Mutations in a nanobody designed against the pynA carrier domain

The target is the carrier domain of the hybrid PKS-NRPS synthetase pynA from Aspergillus niger.

Target sequence: ERTTLVLSAFIEKVADVLSVSVDSIESANPLSAYGLDSIIAVEFRKWFSRSVGVEIALFDVLGAPSIFALVTKASGLI

Starting nanobody, numbered sequentially along the chain: QVQLQESGGGLVEAGGSLRLSCLGSGLPIRNYNMGWFRQAPGKEREFVASISKTGSSTNYADSVKGRFTISRDNAKNTVYLQMSSLKPEDTAVYYCAGELRDDGLVWGQGTQVTVSS

Structure prediction before any mutation:
Amino acid sequence: ERTTLVLSAFIEKVADVLSVSVDSIESANPLSAYGLDSIIAVEFRKWFSRSVGVEIALFDVLGAPSIFALVTKASGLI
Amino acid sequence: QVQLQESGGGLVEAGGSLRLSCLGSGLPIRNYNMGWFRQAPGKEREFVASISKTGSSTNYADSVKGRFTISRDNAKNTVYLQMSSLKPEDTAVYYCAGELRDDGLVWGQGTQVTVSS
């Protein structure tokens, strides 16, 4: 579904930006498990804006309890 | 020019409580998402908690859930972090931050919290 499509695409983006393998990313983990900082969080906010068409708060990127929770929130804004 | 000024830090015994405050000046913070970060010596600055501009949505790092509560008082232009059940691992400089720019956060100068065993 919509959330599943966004999740797959976002995991690819996370792997690219944070220089980790796609296979190492667990959607149940927060982004902080993979080296997120406030500068990188801006890149993910931009990605959601450009690629998904939704505006996610920077603090939601930084503070989401999991990648899945963040993607679910973003998908609800479509 | 907006400035964020933290206060309320200090020395506290493990198991104790502190309330940090973040006063905004130069701009009403009610229009902005606000949060707290902390930085222990030799470590990267890490997210602690955030609160949406309306107060309706909060986020917490797993390490502080159930012990810390973020709140805001827009009439006083202030954000609070109520810290309870403090542990030595919570020792850090705590920074208030605001989502006041499209390309990043605006930071306060920080307040030291030291939790002794």
């Amino acid at each position: 579904e919509r959330t599943t499509l966004v999740l797959s695409a976002f995991i690819e983006k996370v792997a690219d930006v944070l220089s980790v393998s796609v296979d190492s990313i667990e959607s149940a983990n927060p982004l902080s498990a993979y080296g997120l900082d406030s500068i990188i969080a801006v890149e993910f906010r931009k990605w959601f804006s450009r690629s998904v068409g939704v505006e996610i708060a920077l603090f939601d990127v930084l503070g989401a309890p999991s990648i899945f929770a963040l993607v679910t929130k973003a998908s609800g804004l479509i | 020019q907006v400035q964020l000024q933290e206060s309320g830090g200090g020395l506290v015994e493990a198991g104790g409580s502190l309330r940090l405050s973040c006063l905004g000046s130069g701009l009403p913070i009610r229009n902005y998402n606000m949060g707290w970060f902390r930085q222990a010596p030799g470590k990267e600055r890490e997210f602690v908690a955030s609160i949406s501009k309306t107060g309706s949505s909060t986020n917490y790092a797993d390490s502080v859930k159930g012990r810390f509560t973020i709140s805001r008082d827009n009439a006083k232009n202030t954000v609070y972090l109520q810290m309870s059940s403090l542990k030595p691992e919570d020792t850090a400089v705590y920074y208030c931050a605001g989502e006041l720019r499209d390309d990043g956060l605006v930071w306060g100068q920080g307040t030291q919290v030291t939790v002794s065993s």

All structures and binding effects described here are computed, and none is measured.

The first mutant combines G98H and L105V in CDR3, and its predicted affinity turns out lower. His98, like the glycine, only grazes target Phe59. Leu105 rests against target Leu58 and Phe59, whereas the shorter valine reaches only Phe59. Binder Asp103 gains a salt bridge to target Arg45, but binder Asn59 loses its hydrogen bond to the Phe59 backbone. The starting design remains the incumbent.

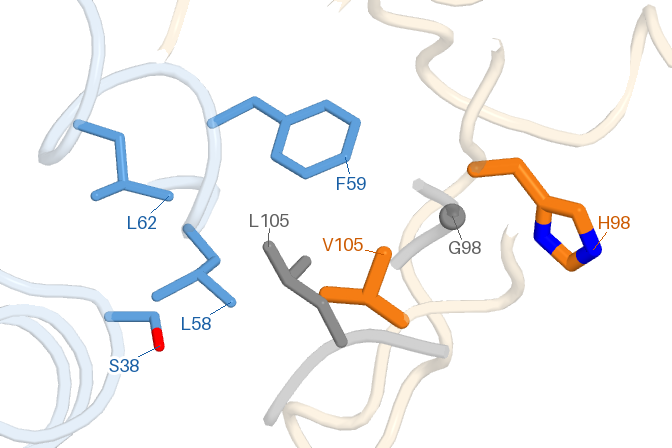
L105V and G98H near target Ser38, Leu58, Phe59 and Leu62, with old side chains gray, new ones orange and target residues blue. Throughout, dashed lines are the polar contacts of just the one model drawn; the text counts only contacts that most of the models share.

Given S57I in CDR2 and A97V in CDR3, the model expects greatly diminished binding. Originally, Ser57 brushes target Lys73 and Ala97 brushes target Phe59. The mutant cannot be placed reliably on the target, so the cost of either bulkier, branched side chain is unclear.

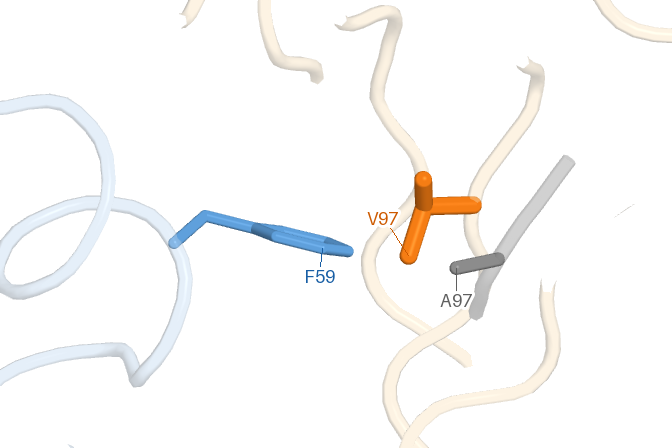
A97V beside target Phe59.

In the presence of S50L in CDR2, predicted binding appears sharply diminished. Ser50 lies against target Phe59, and with leucine no dependable complex emerges. Although leucine generally suits an aromatic neighbor, there may be no room for it here.

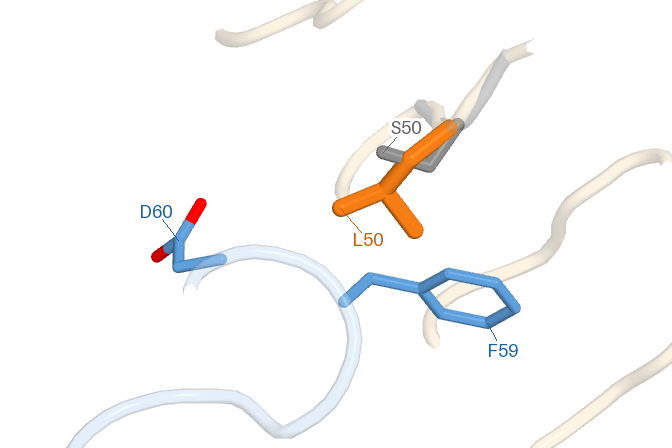
S50L, overlaid on the earlier design's pose, with target Phe59 and Asp60.

Comparing N33G (CDR1) plus S57G with the incumbent, the predicted advantage goes to the incumbent. Gly33 keeps the asparagine's faint contact with target Phe59 but not with Ala57, and Gly57 no longer reaches target Lys73. Binder Phe47 also leaves target Leu62, and binder Glu99 loses its hydrogen bond to the Phe59 backbone. The glycines may loosen the loops.

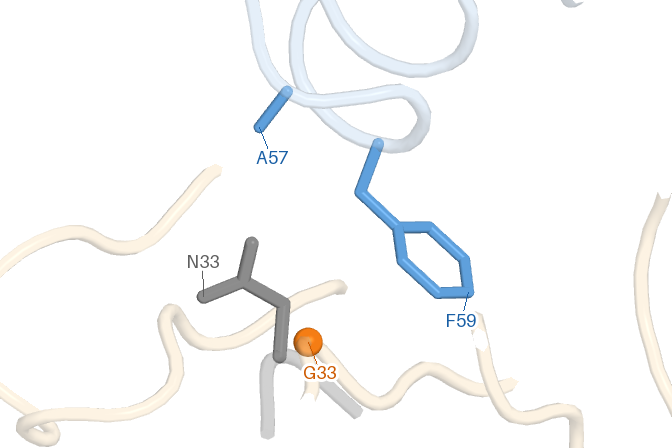
N33G near target Ala57 and Phe59.

Computed affinity following R101G in CDR3 turns out lower. Arg101 only skims target Arg45, while Gly101 hydrogen-bonds to it through the backbone. However, binder Asn59 loses its hold on the target's Phe59 backbone and Gly63, which may outweigh the local gain.

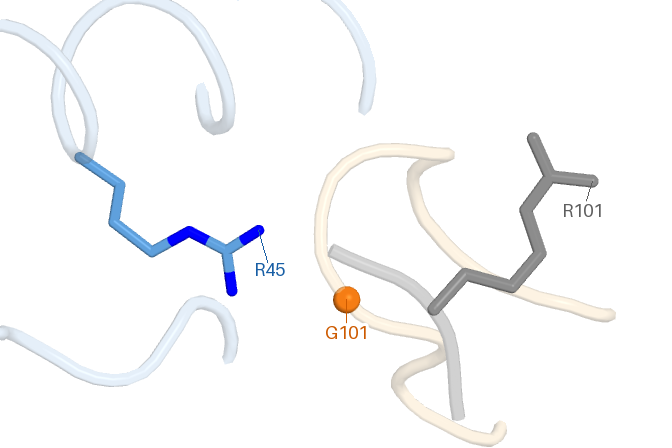
R101G beside target Arg45.

With G98V, the model expects weaker binding. The glycine's light contact with target Phe59 disappears, although binder Asn33 settles against that ring. The contacts do not explain the decline, but both replacements tried suggest that this position favors a flexible glycine.

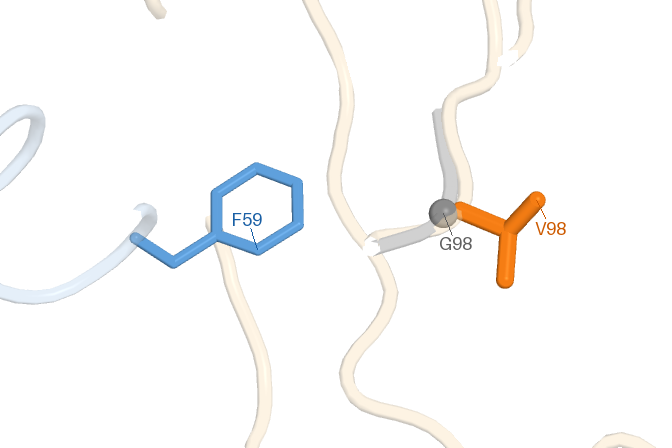
G98V near target Phe59.

When CDR3 carries E99F, predicted binding appears severely diminished. Glu99 forms a salt bridge with target Arg45, lies along Ala57, Leu58 and Phe59, and hydrogen-bonds to the backbone of Leu58 and Phe59. Phenylalanine can supply none of these polar interactions, and the mutant finds no reliable binding position.

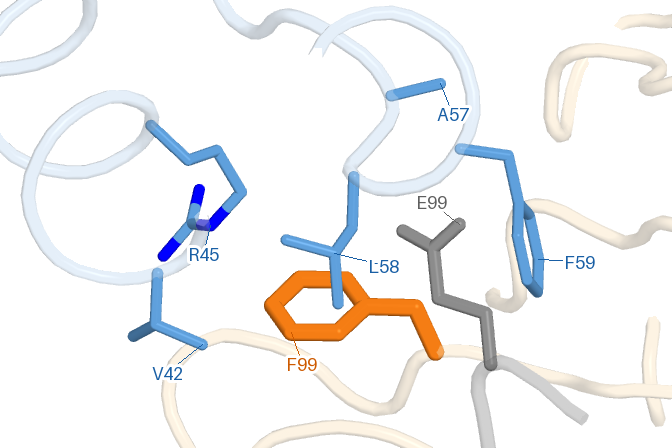
E99F with target Val42, Arg45, Ala57, Leu58 and Phe59.

Between S50R and the incumbent, the prediction favors the incumbent by a wide margin. The serine's fit against target Phe59 gives way to an uncertain complex. Since both a charged and a hydrophobic replacement fare badly, size is the likely constraint.

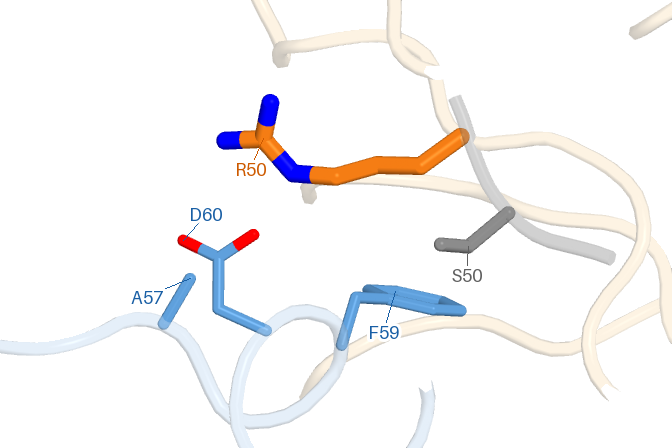
S50R with target Ala57, Phe59 and Asp60.

Predicted affinity following E99A and D102Q in CDR3 turns out far lower, with no trustworthy arrangement of the chains. Asp102 only marginally contacts target Val42 and Arg45, whereas Glu99 grips Arg45 and the target backbone. Together with E99F, this points to the lost glutamate, though D102Q may contribute.

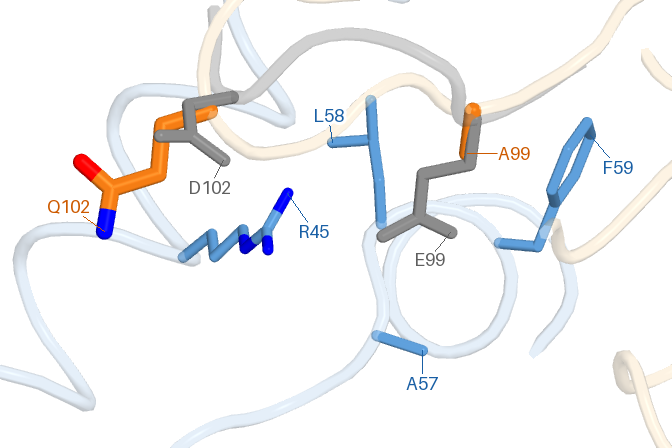
E99A and D102Q, overlaid on the earlier design's pose, with target Arg45, Ala57, Leu58 and Phe59.

Given S57E and L105F, the model expects improved binding. Glu57 turns the serine's faint contact with target Lys73 into a salt bridge, despite sitting near the like charge of target Asp60. Phe105 keeps the leucine's partners, target Leu58 and Phe59, and extends to Ser38 and Leu62. Binder Asn33 now leans on Phe59, while framework Glu44 approaches the similarly charged target Asp37. Either mutation could drive the gain, and both pass into the new incumbent.

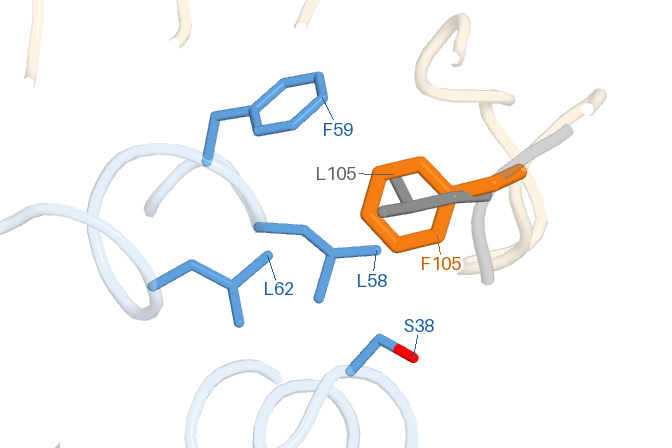
L105F with target Ser38, Leu58, Phe59 and Leu62.

In the presence of N31D in CDR1 and the reversion E57S, computed binding appears diminished. Neither Asn31 nor Asp31 contacts the target consistently. Ser57 merely brushes target Asp60 and Lys73, so the lost salt bridge is the more visible explanation.

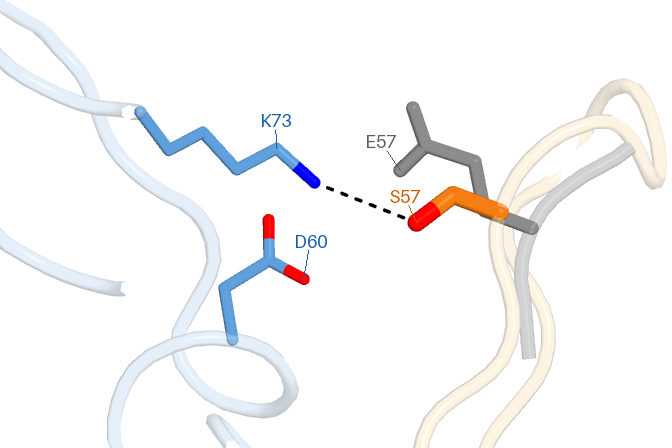
E57S near target Asp60 and Lys73.

For D103L in CDR3 versus the incumbent, the predicted advantage goes to the mutant. Asp103 lies against target Val42 and forms a salt bridge with Arg45, while Leu103 makes no lasting target contact. Binder Asp102 takes over the bridge, and binder Arg101 pairs with target Glu55 while nearing the positive Arg45. The benefit therefore seems to come from a rearranged loop. D103L is retained.

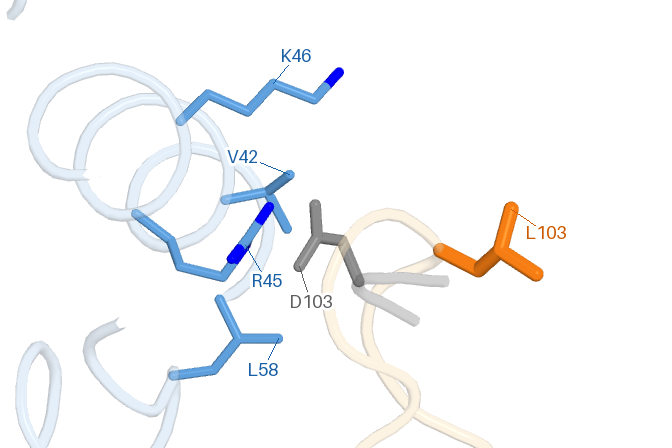
D103L with target Val42, Arg45, Lys46 and Leu58.

Modelled affinity following E57S alone turns out lower. Serine keeps only a trace of contact with target Lys73. With the mutation isolated, the salt bridge appears worth more than any repulsion from target Asp60.

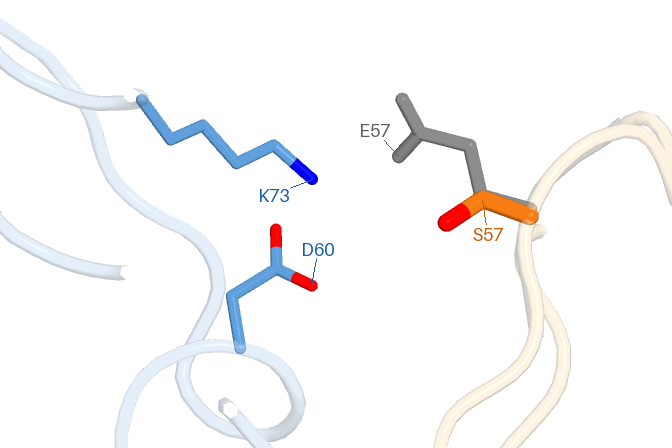
E57S beside target Asp60 and Lys73.

With the reversion F105L, the model expects much weaker binding. Leucine still meets target Ser38, Leu58, Phe59 and Leu62, but other contacts slip: binder Phe37 leaves Ser38, binder Asn59 loses its backbone hydrogen bond, and binder Arg101 parts from target Glu55. The larger aromatic ring probably fills this mostly hydrophobic patch better and steadies the whole interface.

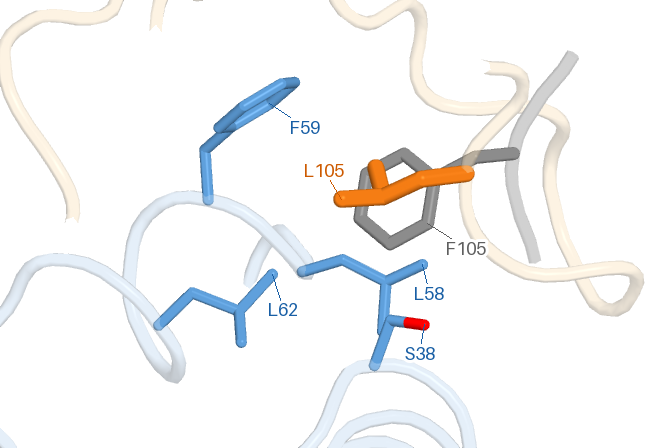
F105L with target Ser38, Leu58, Phe59 and Leu62.

When R101G is made in the current incumbent, predicted binding appears enhanced. Arg101 bridges to target Glu55 but sits close to target Arg45, whereas Gly101 only skims Val42, Arg45 and Leu58. The same mutation ranks lower in the starting design, so context matters: relief of repulsion may pay off only once the rearranged loop brings the arginines together. R101G is carried forward.

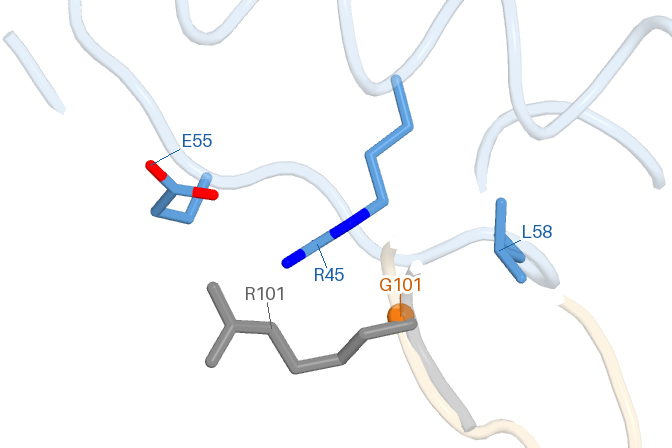
R101G with target Arg45, Glu55 and Leu58.

Setting G35L in CDR1 against the incumbent, the prediction strongly favors the incumbent. Gly35 lies just within reach of target Phe59, and the leucine mutant yields no convincing complex. A side chain here probably takes up space that the ring needs.

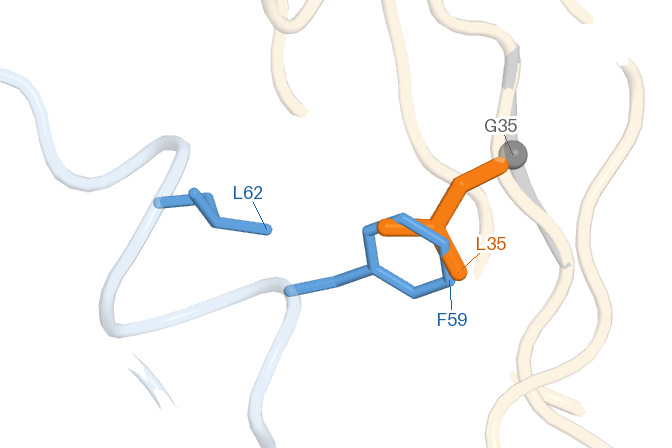
G35L, overlaid on the earlier design's pose, with target Phe59 and Leu62.

Predicted affinity following G101R and D102G turns out much lower. The restored arginine loses the glycine's light contacts and finds no steady partner. Asp102 forms a salt bridge with target Arg45 and rests on Lys46, while Gly102 only grazes Arg45. Trading an acid for a base beside this positive patch is plausibly unfavorable, although the two effects are not separated.

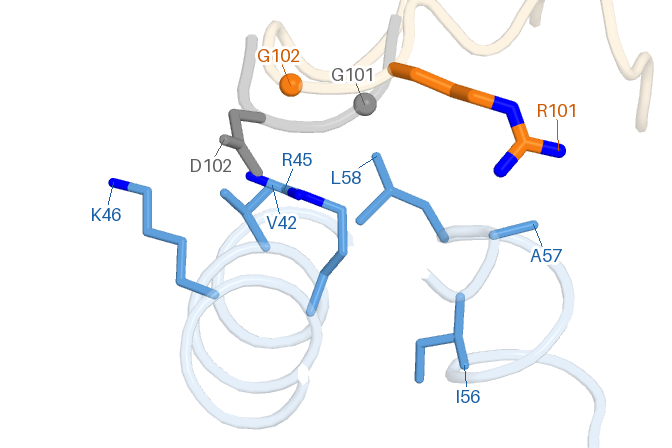
D102G and G101R with target Val42, Arg45, Lys46, Ile56, Ala57 and Leu58.

Given N33Y and F105L, the model expects greatly diminished binding. Asn33 and Phe105 both press on target Phe59 in the incumbent, and the mutant has no reliable docking position. F105L is already costly alone in an earlier incumbent, so the tyrosine's role remains uncertain.

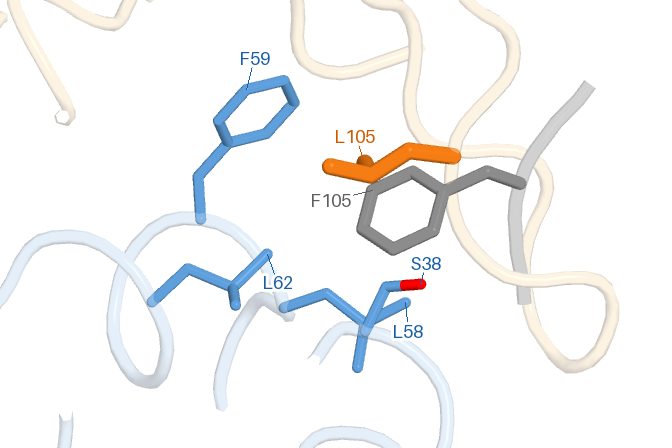
F105L near target Ser38, Leu58, Phe59 and Leu62.

In the presence of G101N and F105D, predicted binding appears sharply diminished, and the complex is poorly defined. Asn101 adds bulk where glycine passes close to target Arg45 and Leu58. Asp105 puts a charge in place of the ring that covers target Leu58, Phe59 and Leu62, which is the likelier cause, though it is not tested alone.

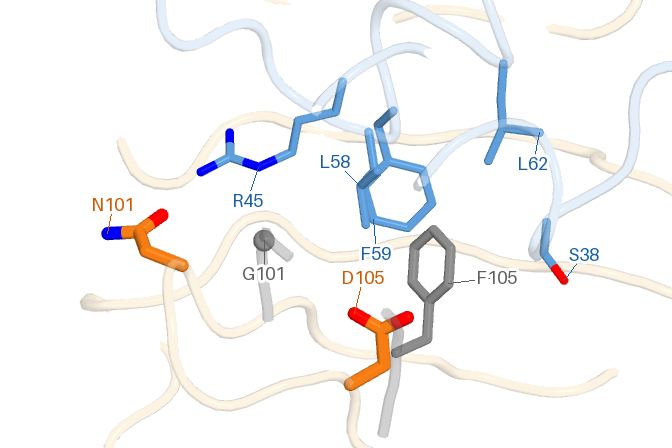
F105D and G101N, overlaid on the earlier design's pose, with target Ser38, Arg45, Leu58, Phe59 and Leu62.

The best design overall carries S57E, R101G, D103L and L105F. It is predicted to bind far better than the starting nanobody, with a confidently modelled interface.

Final sequence: QVQLQESGGGLVEAGGSLRLSCLGSGLPIRNYNMGWFRQAPGKEREFVASISKTGSETNYADSVKGRFTISRDNAKNTVYLQMSSLKPEDTAVYYCAGELGDLGFVWGQGTQVTVSS

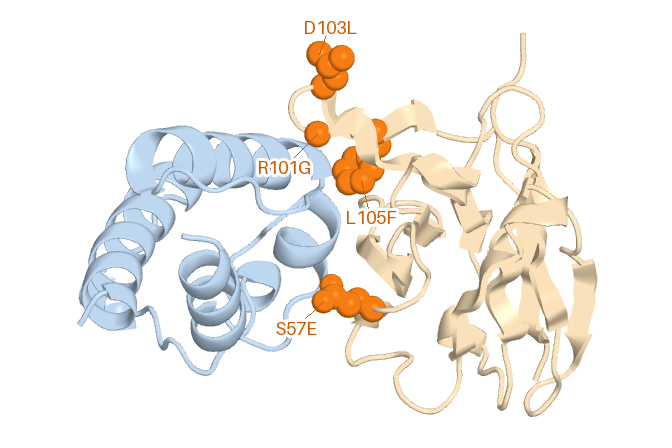
The final complex, with the target pale blue, the binder pale orange and side chains that differ from the start as orange spheres.

The predictions favor a binder that encloses target Phe59 and covers the neighboring Leu58 and Leu62. Framework Phe37 and Phe47 and CDR3 Phe105 supply aromatic surface, Asn33 borders the ring, and small residues at binder positions 35, 50 and 98 appear to preserve the fit. Binder Glu99 and Asn59 anchor the target backbone with hydrogen bonds, and Asn59 also bonds to target Asp60.

Around this core, the predictions favor acids facing the target's basic residues: Glu57 opposite Lys73, and Asp102 opposite Arg45 and Lys46. Leu103 seems to help indirectly, and Gly101 helps only in the later context. The changes to avoid are added bulk at binder positions 35, 50 and 98, a smaller or charged residue at 105, and removal of the carboxylates at 57, 99 and probably 102.